Q: The site on this polyketide cyclase from Pseudomonadota mixes charged side chains, exposed backbone and hydrophobic patches. How can a nanobody satisfy the polar groups while covering the greasy ones?

The target is: MKTSQLTAKTLSAAALAAAMISSPALAQTAMTSDAARQLVEPFYSMLTQPGTKDVRAIAEKFLTPEWKSYSDDTNFKGREAFINQVMGFGKLIPDLKWEIREVMVAGDRVVVRSTFSGTPQGPMFGMPTNGKSFQAMAIDIHTLQNGKSVAVYHIEDWASALRQLSVK

The starting nanobody is: QVQLVQSGGGLVQAGGSLRLSCAASVRLSSIFIMGWYRQAPGKQRELVADINIFGDTNYADSGKGRFTISRDNAKNTVYLQMNRLKPEDTAVYYCHADYIGGSMREAWGQGTQVTVSS

Computed backbone of the complex, before any changes:
Amino acid sequence: MKTSQLTAKTLSAAALAAAMISSPALAQTAMTSDAARQLVEPFYSMLTQPGTKDVRAIAEKFLTPEWKSYSDDTNFKGREAFINQVMGFGKLIPDLKWEIREVMVAGDRVVVRSTFSGTPQGPMFGMPTNGKSFQAMAIDIHTLQNGKSVAVYHIEDWASALRQLSVK
Amino acid sequence: QVQLVQSGGGLVQAGGSLRLSCAASVRLSSIFIMGWYRQAPGKQRELVADINIFGDTNYADSGKGRFTISRDNAKNTVYLQMNRLKPEDTAVYYCHADYIGGSMREAWGQGTQVTVSS
Repeated sequence: MKTSQLTAKTLSAAALAAAMISSPALAQTAMTSDAARQLVEPFYSMLTQPGTKDVRAIAEKFLTPEWKSYSDDTNFKGREAFINQVMGFGKLIPDLKWEIREVMVAGDRVVVRSTFSGTPQGPMFGMPTNGKSFQAMAIDIHTLQNGKSVAVYHIEDWASALRQLSVK
Repeated sequence: QVQLVQSGGGLVQAGGSLRLSCAASVRLSSIFIMGWYRQAPGKQRELVADINIFGDTNYADSGKGRFTISRDNAKNTVYLQMNRLKPEDTAVYYCHADYIGGSMREAWGQGTQVTVSS
């Protein structure tokens, strides 16, 4: 992060640095990985066996009404489309499991590396799956405000998942 | 890459009807969700309606009871029937799809103007 403010260059005194470190507000805004994991856990809970949960209730509690899920810099879906997508995956892959592996915090961003896995109960995107299971990696970058997600950037290795499912 | 080609739209008097069409370049069985968003000048793009691979539908409150989303798998096309149109429905309407192209991806149609005169 660039030191951009005029005062940062003129503030070399150790007392000023100590004041910044001692602020309870700064300590509370510096979220730990454990706290961040707890905050984002609902997102992965609704992605795990979605057919066994009230996905809408979880999503409305954790995601803002204006929430956006970005697959790249410009393409996105909103909260309602996301709920519909998760419900669809729950029907296709009833045993879907989405496990957090690593959580990193950078300001108001929370980066989650996860593993997702399951056994589709029928063809996936026109491909027979033959009762096979898959396991693949995903990464999400959540932007949190006031304990809720306002946006996520995401990528999942569906290419690997589909390749695993096509093995005879 | 999934391409979405829109048709329909135009100028209509308040109380009138329009049907928007969106044809996908792939079979709809390859698309998790298709639907419609709209954007009025100075406003954010907002969901209007969508339909998932199982036929479950979802409607924004602004069009609930007046708008119907449907699909024709044989034509790879999703339709938005808009009845009892109001001037506040004036916007550019965008078709949207969620699909898998290595990772979960989205595609957007080119947009079509709907103008509802009072």

A: We can compare mutations one at a time against the running best. All structures and binding effects here are computed, and none is confirmed by experiment. Numbering is sequential along each chain, with no antibody scheme, and residues are the binder's unless I call them the target's.

Q: What does Ser103Asn do in CDR3?

A: Predicted binding is weaker. Serine hydrogen-bonds to both the backbone and side chain of target Glu156. The asparagine design has no reliable placement, so a poor fit for the larger amide is only an inference.

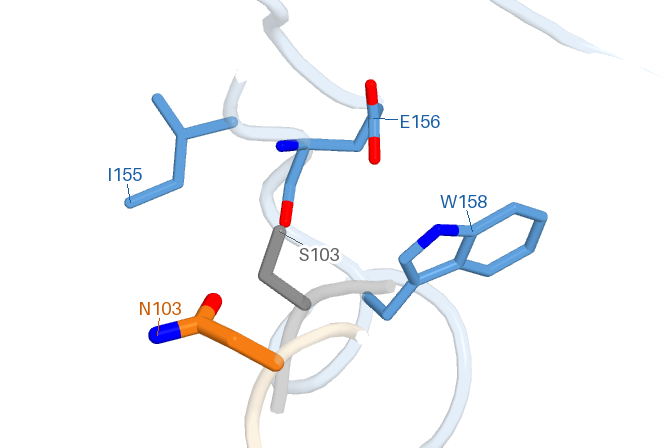
Ser103Asn beside target Glu156 and Trp158, with the old side chain gray, the new one orange and target residues blue. In every panel, a dashed line is a polar contact in that particular model; only those that persist from model to model count as bonds in the text.

Q: And Asn58Phe in CDR2?

A: The modelled interaction is about as strong as before, so the mutation is not kept. Asparagine grazes target Glu80 and Asn84. Phenylalanine packs against that glutamate, but Ser103 and Met104 each lose a hydrogen bond to target Glu156, possibly cancelling the gain.

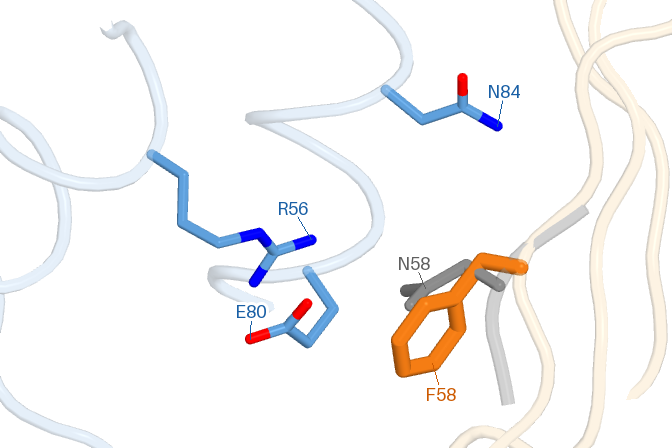
Asn58Phe with target Arg56, Glu80 and Asn84.

Q: What about Asp56Thr, in the same loop?

A: It weakens predicted binding. Aspartate forms a salt bridge with target Lys91. Short, branched threonine may engage that lysine poorly, though its pose is too uncertain to tell.

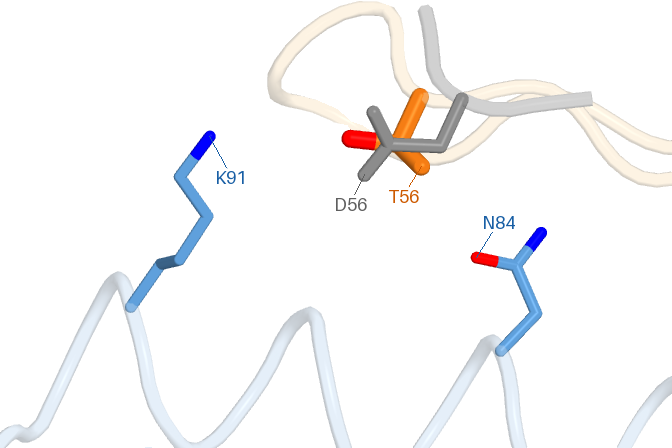
Asp56Thr near target Asn84 and Lys91.

Q: How does Arg105Leu in CDR3 fare?

A: Predicted binding hardly changes, and arginine stays. It only brushes target Ser71, whereas leucine rests against target Phe125. The binder shifts, gaining some packing elsewhere but losing other contacts, including the His96 hydrogen bond to the target's Phe76 backbone.

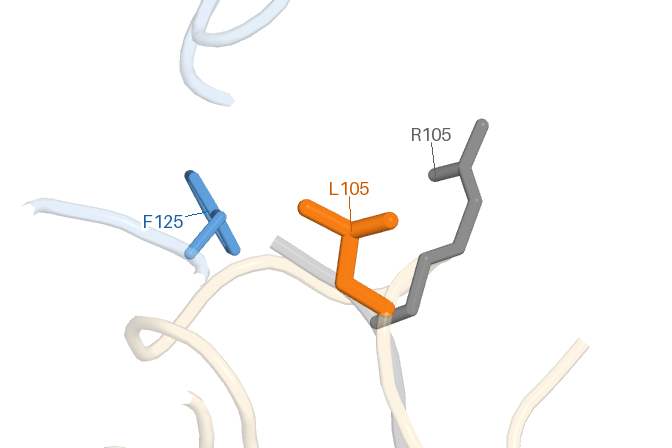
Arg105Leu by target Phe125, with the old binder laid onto the new pose.

Q: What happens with Phe32His in CDR1?

A: The modelled interaction gets weaker. Phenylalanine lies against target Gln85, Phe89 and Phe125. Histidine yields no trustworthy pose; its smaller, more polar ring probably suits this largely aromatic patch less well.

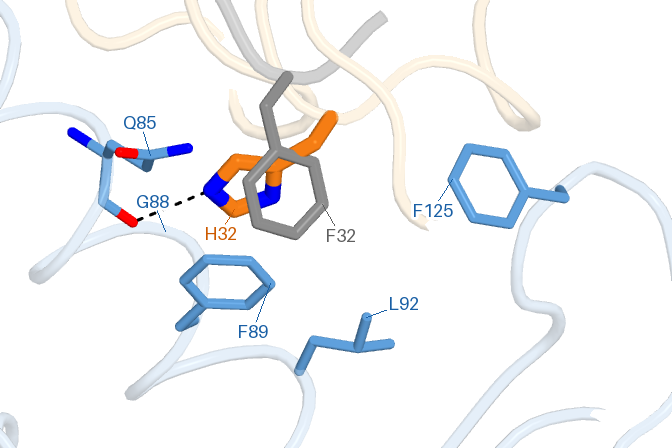
Phe32His among target Gln85, Phe89 and Phe125.

Q: And Ile100Phe in CDR3?

A: Predicted binding is stronger, making this the running best. Isoleucine contacts target Phe125 and Trp158, and phenylalanine also reaches target Leu162. Met104 gains packing on both of those aromatics. Fuller hydrophobic coverage seems to outweigh the loss of Gly102's backbone hydrogen bonds and Phe32's contact with target Phe125.

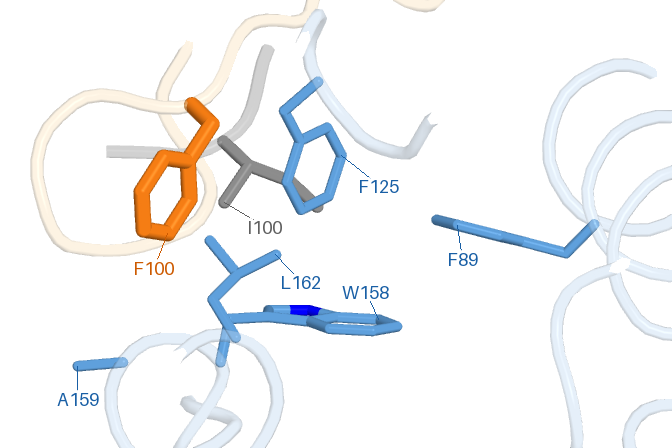
Ile100Phe with target Phe125, Trp158 and Leu162.

Q: What does Phe100Leu do there?

A: It makes the modelled interaction weaker, so phenylalanine remains. No dependable pose emerges, but leucine is also hydrophobic, which suggests that the ring's shape and reach matter on this patch.

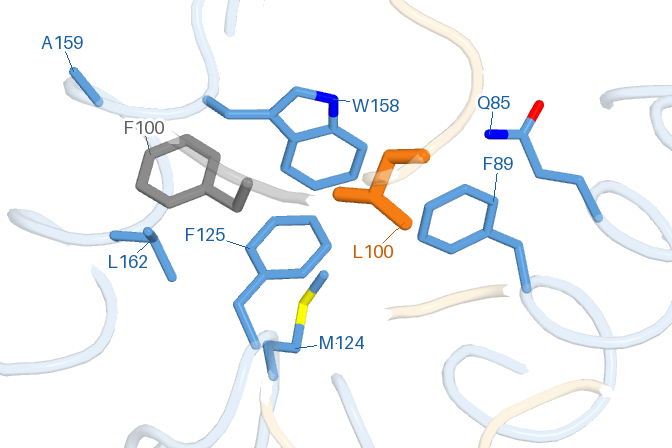
Phe100Leu laid onto the earlier design's pose, near target Phe125, Trp158 and Leu162.

Q: What about Ile33Asn in CDR1?

A: Predicted binding is much stronger, and the mutation is carried forward. Isoleucine presses on target Asn84 and Gln85, while asparagine only skims them and target Ala81. Gly102 regains its backbone hydrogen bonds to target Trp158 and Ala159, and Phe100 reaches that alanine, although Asp98 loses its hydrogen bond to target Gln85. Removing a branched hydrophobe from a polar helix face may let the binder settle better.

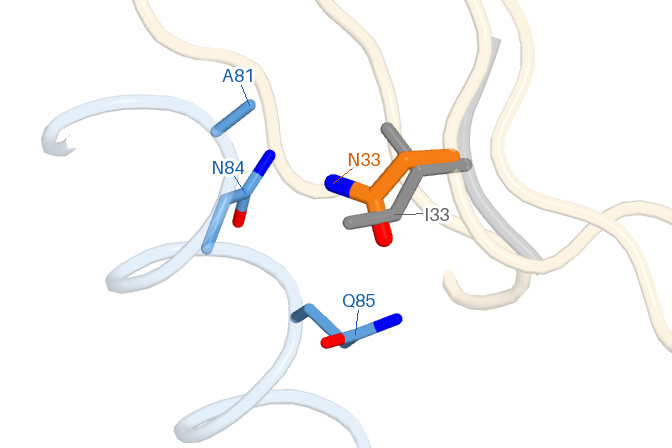
Ile33Asn facing target Ala81, Asn84 and Gln85.

Q: How does Asn58Phe behave in this design?

A: Now the modelled interaction gets much stronger, giving a new running best. The ring again replaces glancing contacts with packing on target Glu80, but the hydrogen bonds to target Glu156 survive. Leu47 and Asp50 gain contact with target Ala81, and Asn52 bonds to the target's Asn84 backbone, while Met104 leaves target Phe89. The mutation's value apparently depends on the earlier changes.

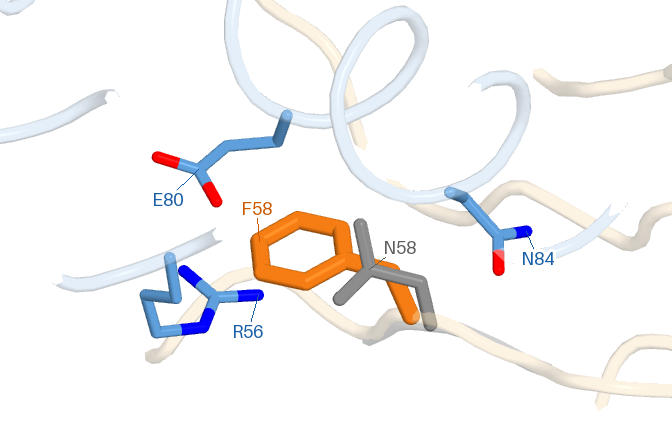
Asn58Phe alongside target Arg56, Glu80 and Asn84.

Q: What follows from Phe100Trp in CDR3?

A: Much weaker predicted binding. Both rings touch target Phe125, Trp158, Ala159 and Leu162, but with tryptophan, Gly102 and Ser103 lose hydrogen bonds to the target's backbone. Despite new contacts from Phe32 and Glu106, the extra bulk may displace the loop.

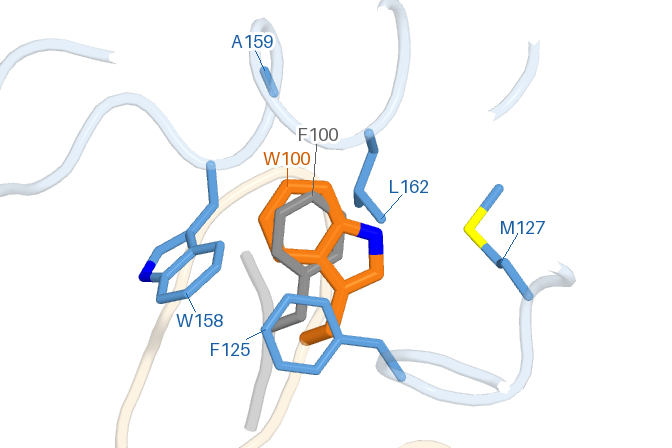
Phe100Trp among target Phe125, Trp158, Ala159 and Leu162.

Q: And Glu106Pro, further along CDR3?

A: The modelled interaction becomes far weaker. Glutamate hydrogen-bonds to target Ser71, packs along target Asn75 through Lys77, and forms a salt bridge with that lysine. Proline touches only the serine and asparagine, and His96, Phe100 and Gly102 also lose contacts. Its constrained backbone, lacking an amide hydrogen, may distort the loop.

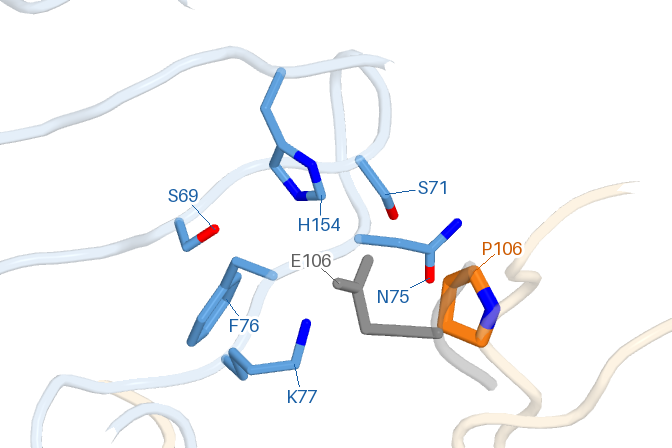
Glu106Pro with target Ser71, Asn75, Phe76 and Lys77.

Q: What does Asp56Tyr do in CDR2?

A: Predicted binding stays about level, and aspartate is retained. Tyrosine keeps the backbone hydrogen bond to target Asn84 and trades the salt bridge for packing on target Met87 and Lys91. Packing can apparently stand in for charge here.

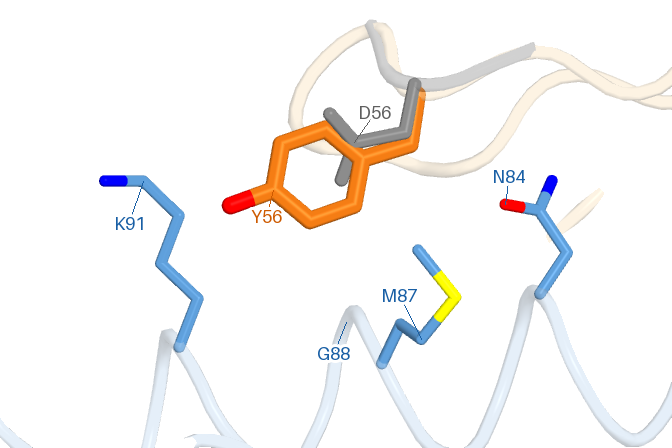
Asp56Tyr near target Asn84, Met87 and Lys91.

Q: How about Phe32Trp in CDR1?

A: There is no clear change in predicted binding, so phenylalanine stays. Tryptophan keeps the contacts with target Gln85, Gly88 and Phe89, adds target Leu92 and Phe125, and hydrogen-bonds to the glutamine's backbone. The contacts do not explain why this brings no gain.

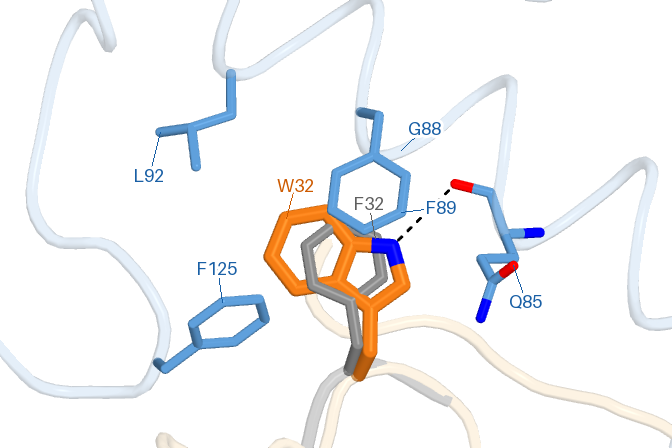
Phe32Trp beside target Gln85, Phe89, Leu92 and Phe125.

Q: What happens with Glu106Ile in CDR3?

A: The modelled interaction holds roughly steady, and the running best stands. Isoleucine still packs against target Asn75 and Phe76, but glutamate's salt bridge and hydrogen bond disappear, as do Gly102's backbone bonds. This suggests proline's penalty comes from something beyond lost charge.

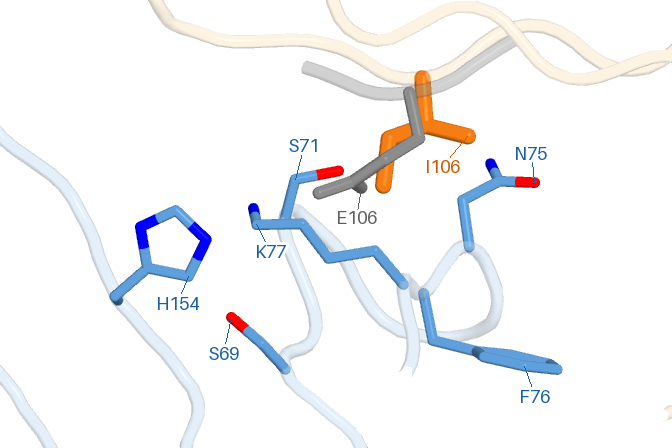
Glu106Ile by target Asn75, Phe76 and Lys77.

Q: And Ser29Thr in CDR1?

A: Predicted binding is essentially unchanged, and serine stays. Either residue hydrogen-bonds to target Gly126 backbone to backbone, and the added methyl makes no new contact.

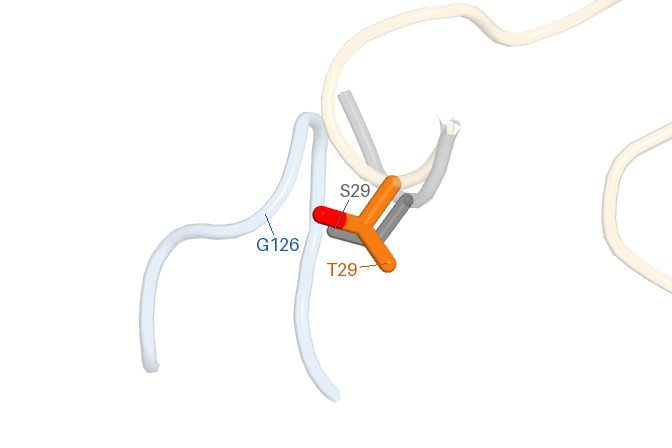
Ser29Thr next to target Gly126.

Q: What about Met104Val in CDR3?

A: It leaves the modelled interaction much as it is and is not adopted. Methionine's packing on target Phe125, Glu156 and Trp158 goes, but the backbone hydrogen bond to that glutamate persists. The long side chain seems dispensable.

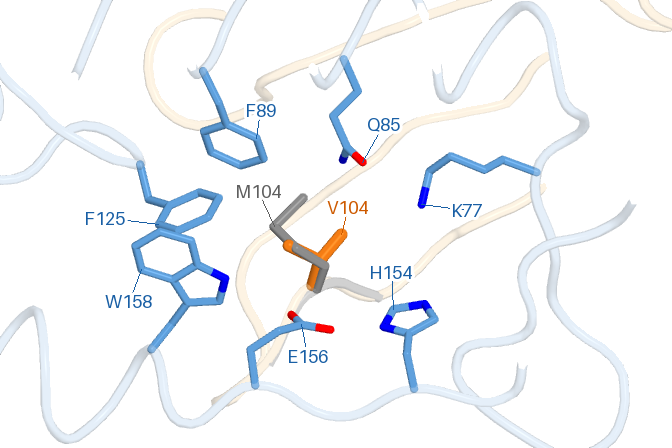
Met104Val with target Phe125, Glu156 and Trp158.

Q: How does the neighbouring Ser103Gly fare?

A: Predicted binding is weaker. Serine's hydrogen bonds to target Glu156 vanish, glycine makes no lasting contact, and Gly102 and Met104 lose their backbone bonds too. With asparagine also unfavorable, a small hydroxyl side chain seems suited to steadying this stretch.

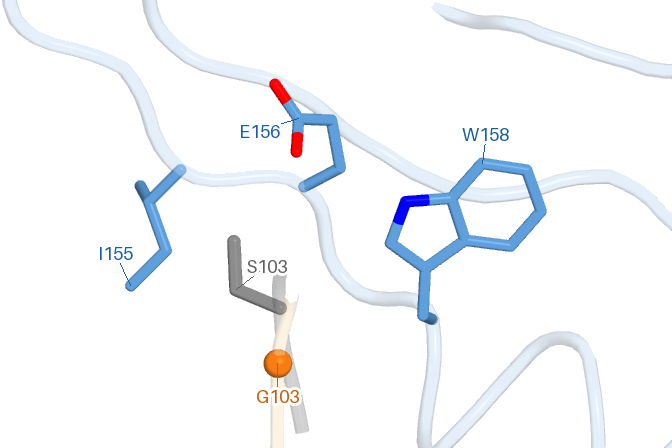
Ser103Gly near target Ile155, Glu156 and Trp158.

Q: Which design is best overall?

A: The one carrying Ile33Asn, Asn58Phe and Ile100Phe. Its predicted binding is much stronger than the starting design's, and its interface is modelled with confidence.

Its sequence is: QVQLVQSGGGLVQAGGSLRLSCAASVRLSSIFNMGWYRQAPGKQRELVADINIFGDTFYADSGKGRFTISRDNAKNTVYLQMNRLKPEDTAVYYCHADYFGGSMREAWGQGTQVTVSS

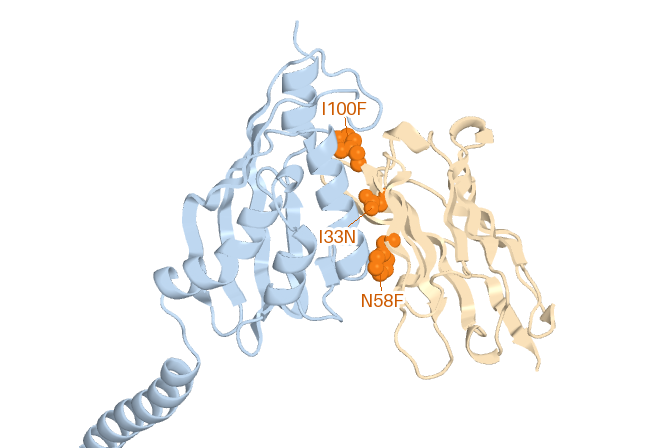
The whole final complex, with the target pale blue, the binder pale orange and side chains that differ from the start as orange spheres.

Q: So what does this target want from a binder?

A: In CDR3, the predictions favor Phe100 on the hydrophobic patch around target Trp158, and Ser103 hydrogen-bonding to target Glu156. Along the target helix from Glu80 to Leu92, they favor polar Asn33 over isoleucine, phenylalanine or tryptophan at 32, and either aspartate or tyrosine at 56 to engage target Lys91. Phe58 helps once Asn33 and Phe100 are present. Tyr37, Asn52, Phe54, His96 and Asp98 also form part of the interface, though no mutation tests them.

The predictions disfavor leucine or tryptophan at 100, asparagine or glycine at 103, histidine at 32, threonine at 56 and proline at 106. Positions 29, 104 and 105 tolerate the substitutions tried. Extra contacts alone do not ensure stronger predicted binding, so judge each side chain together with its effect on the rest of the interface.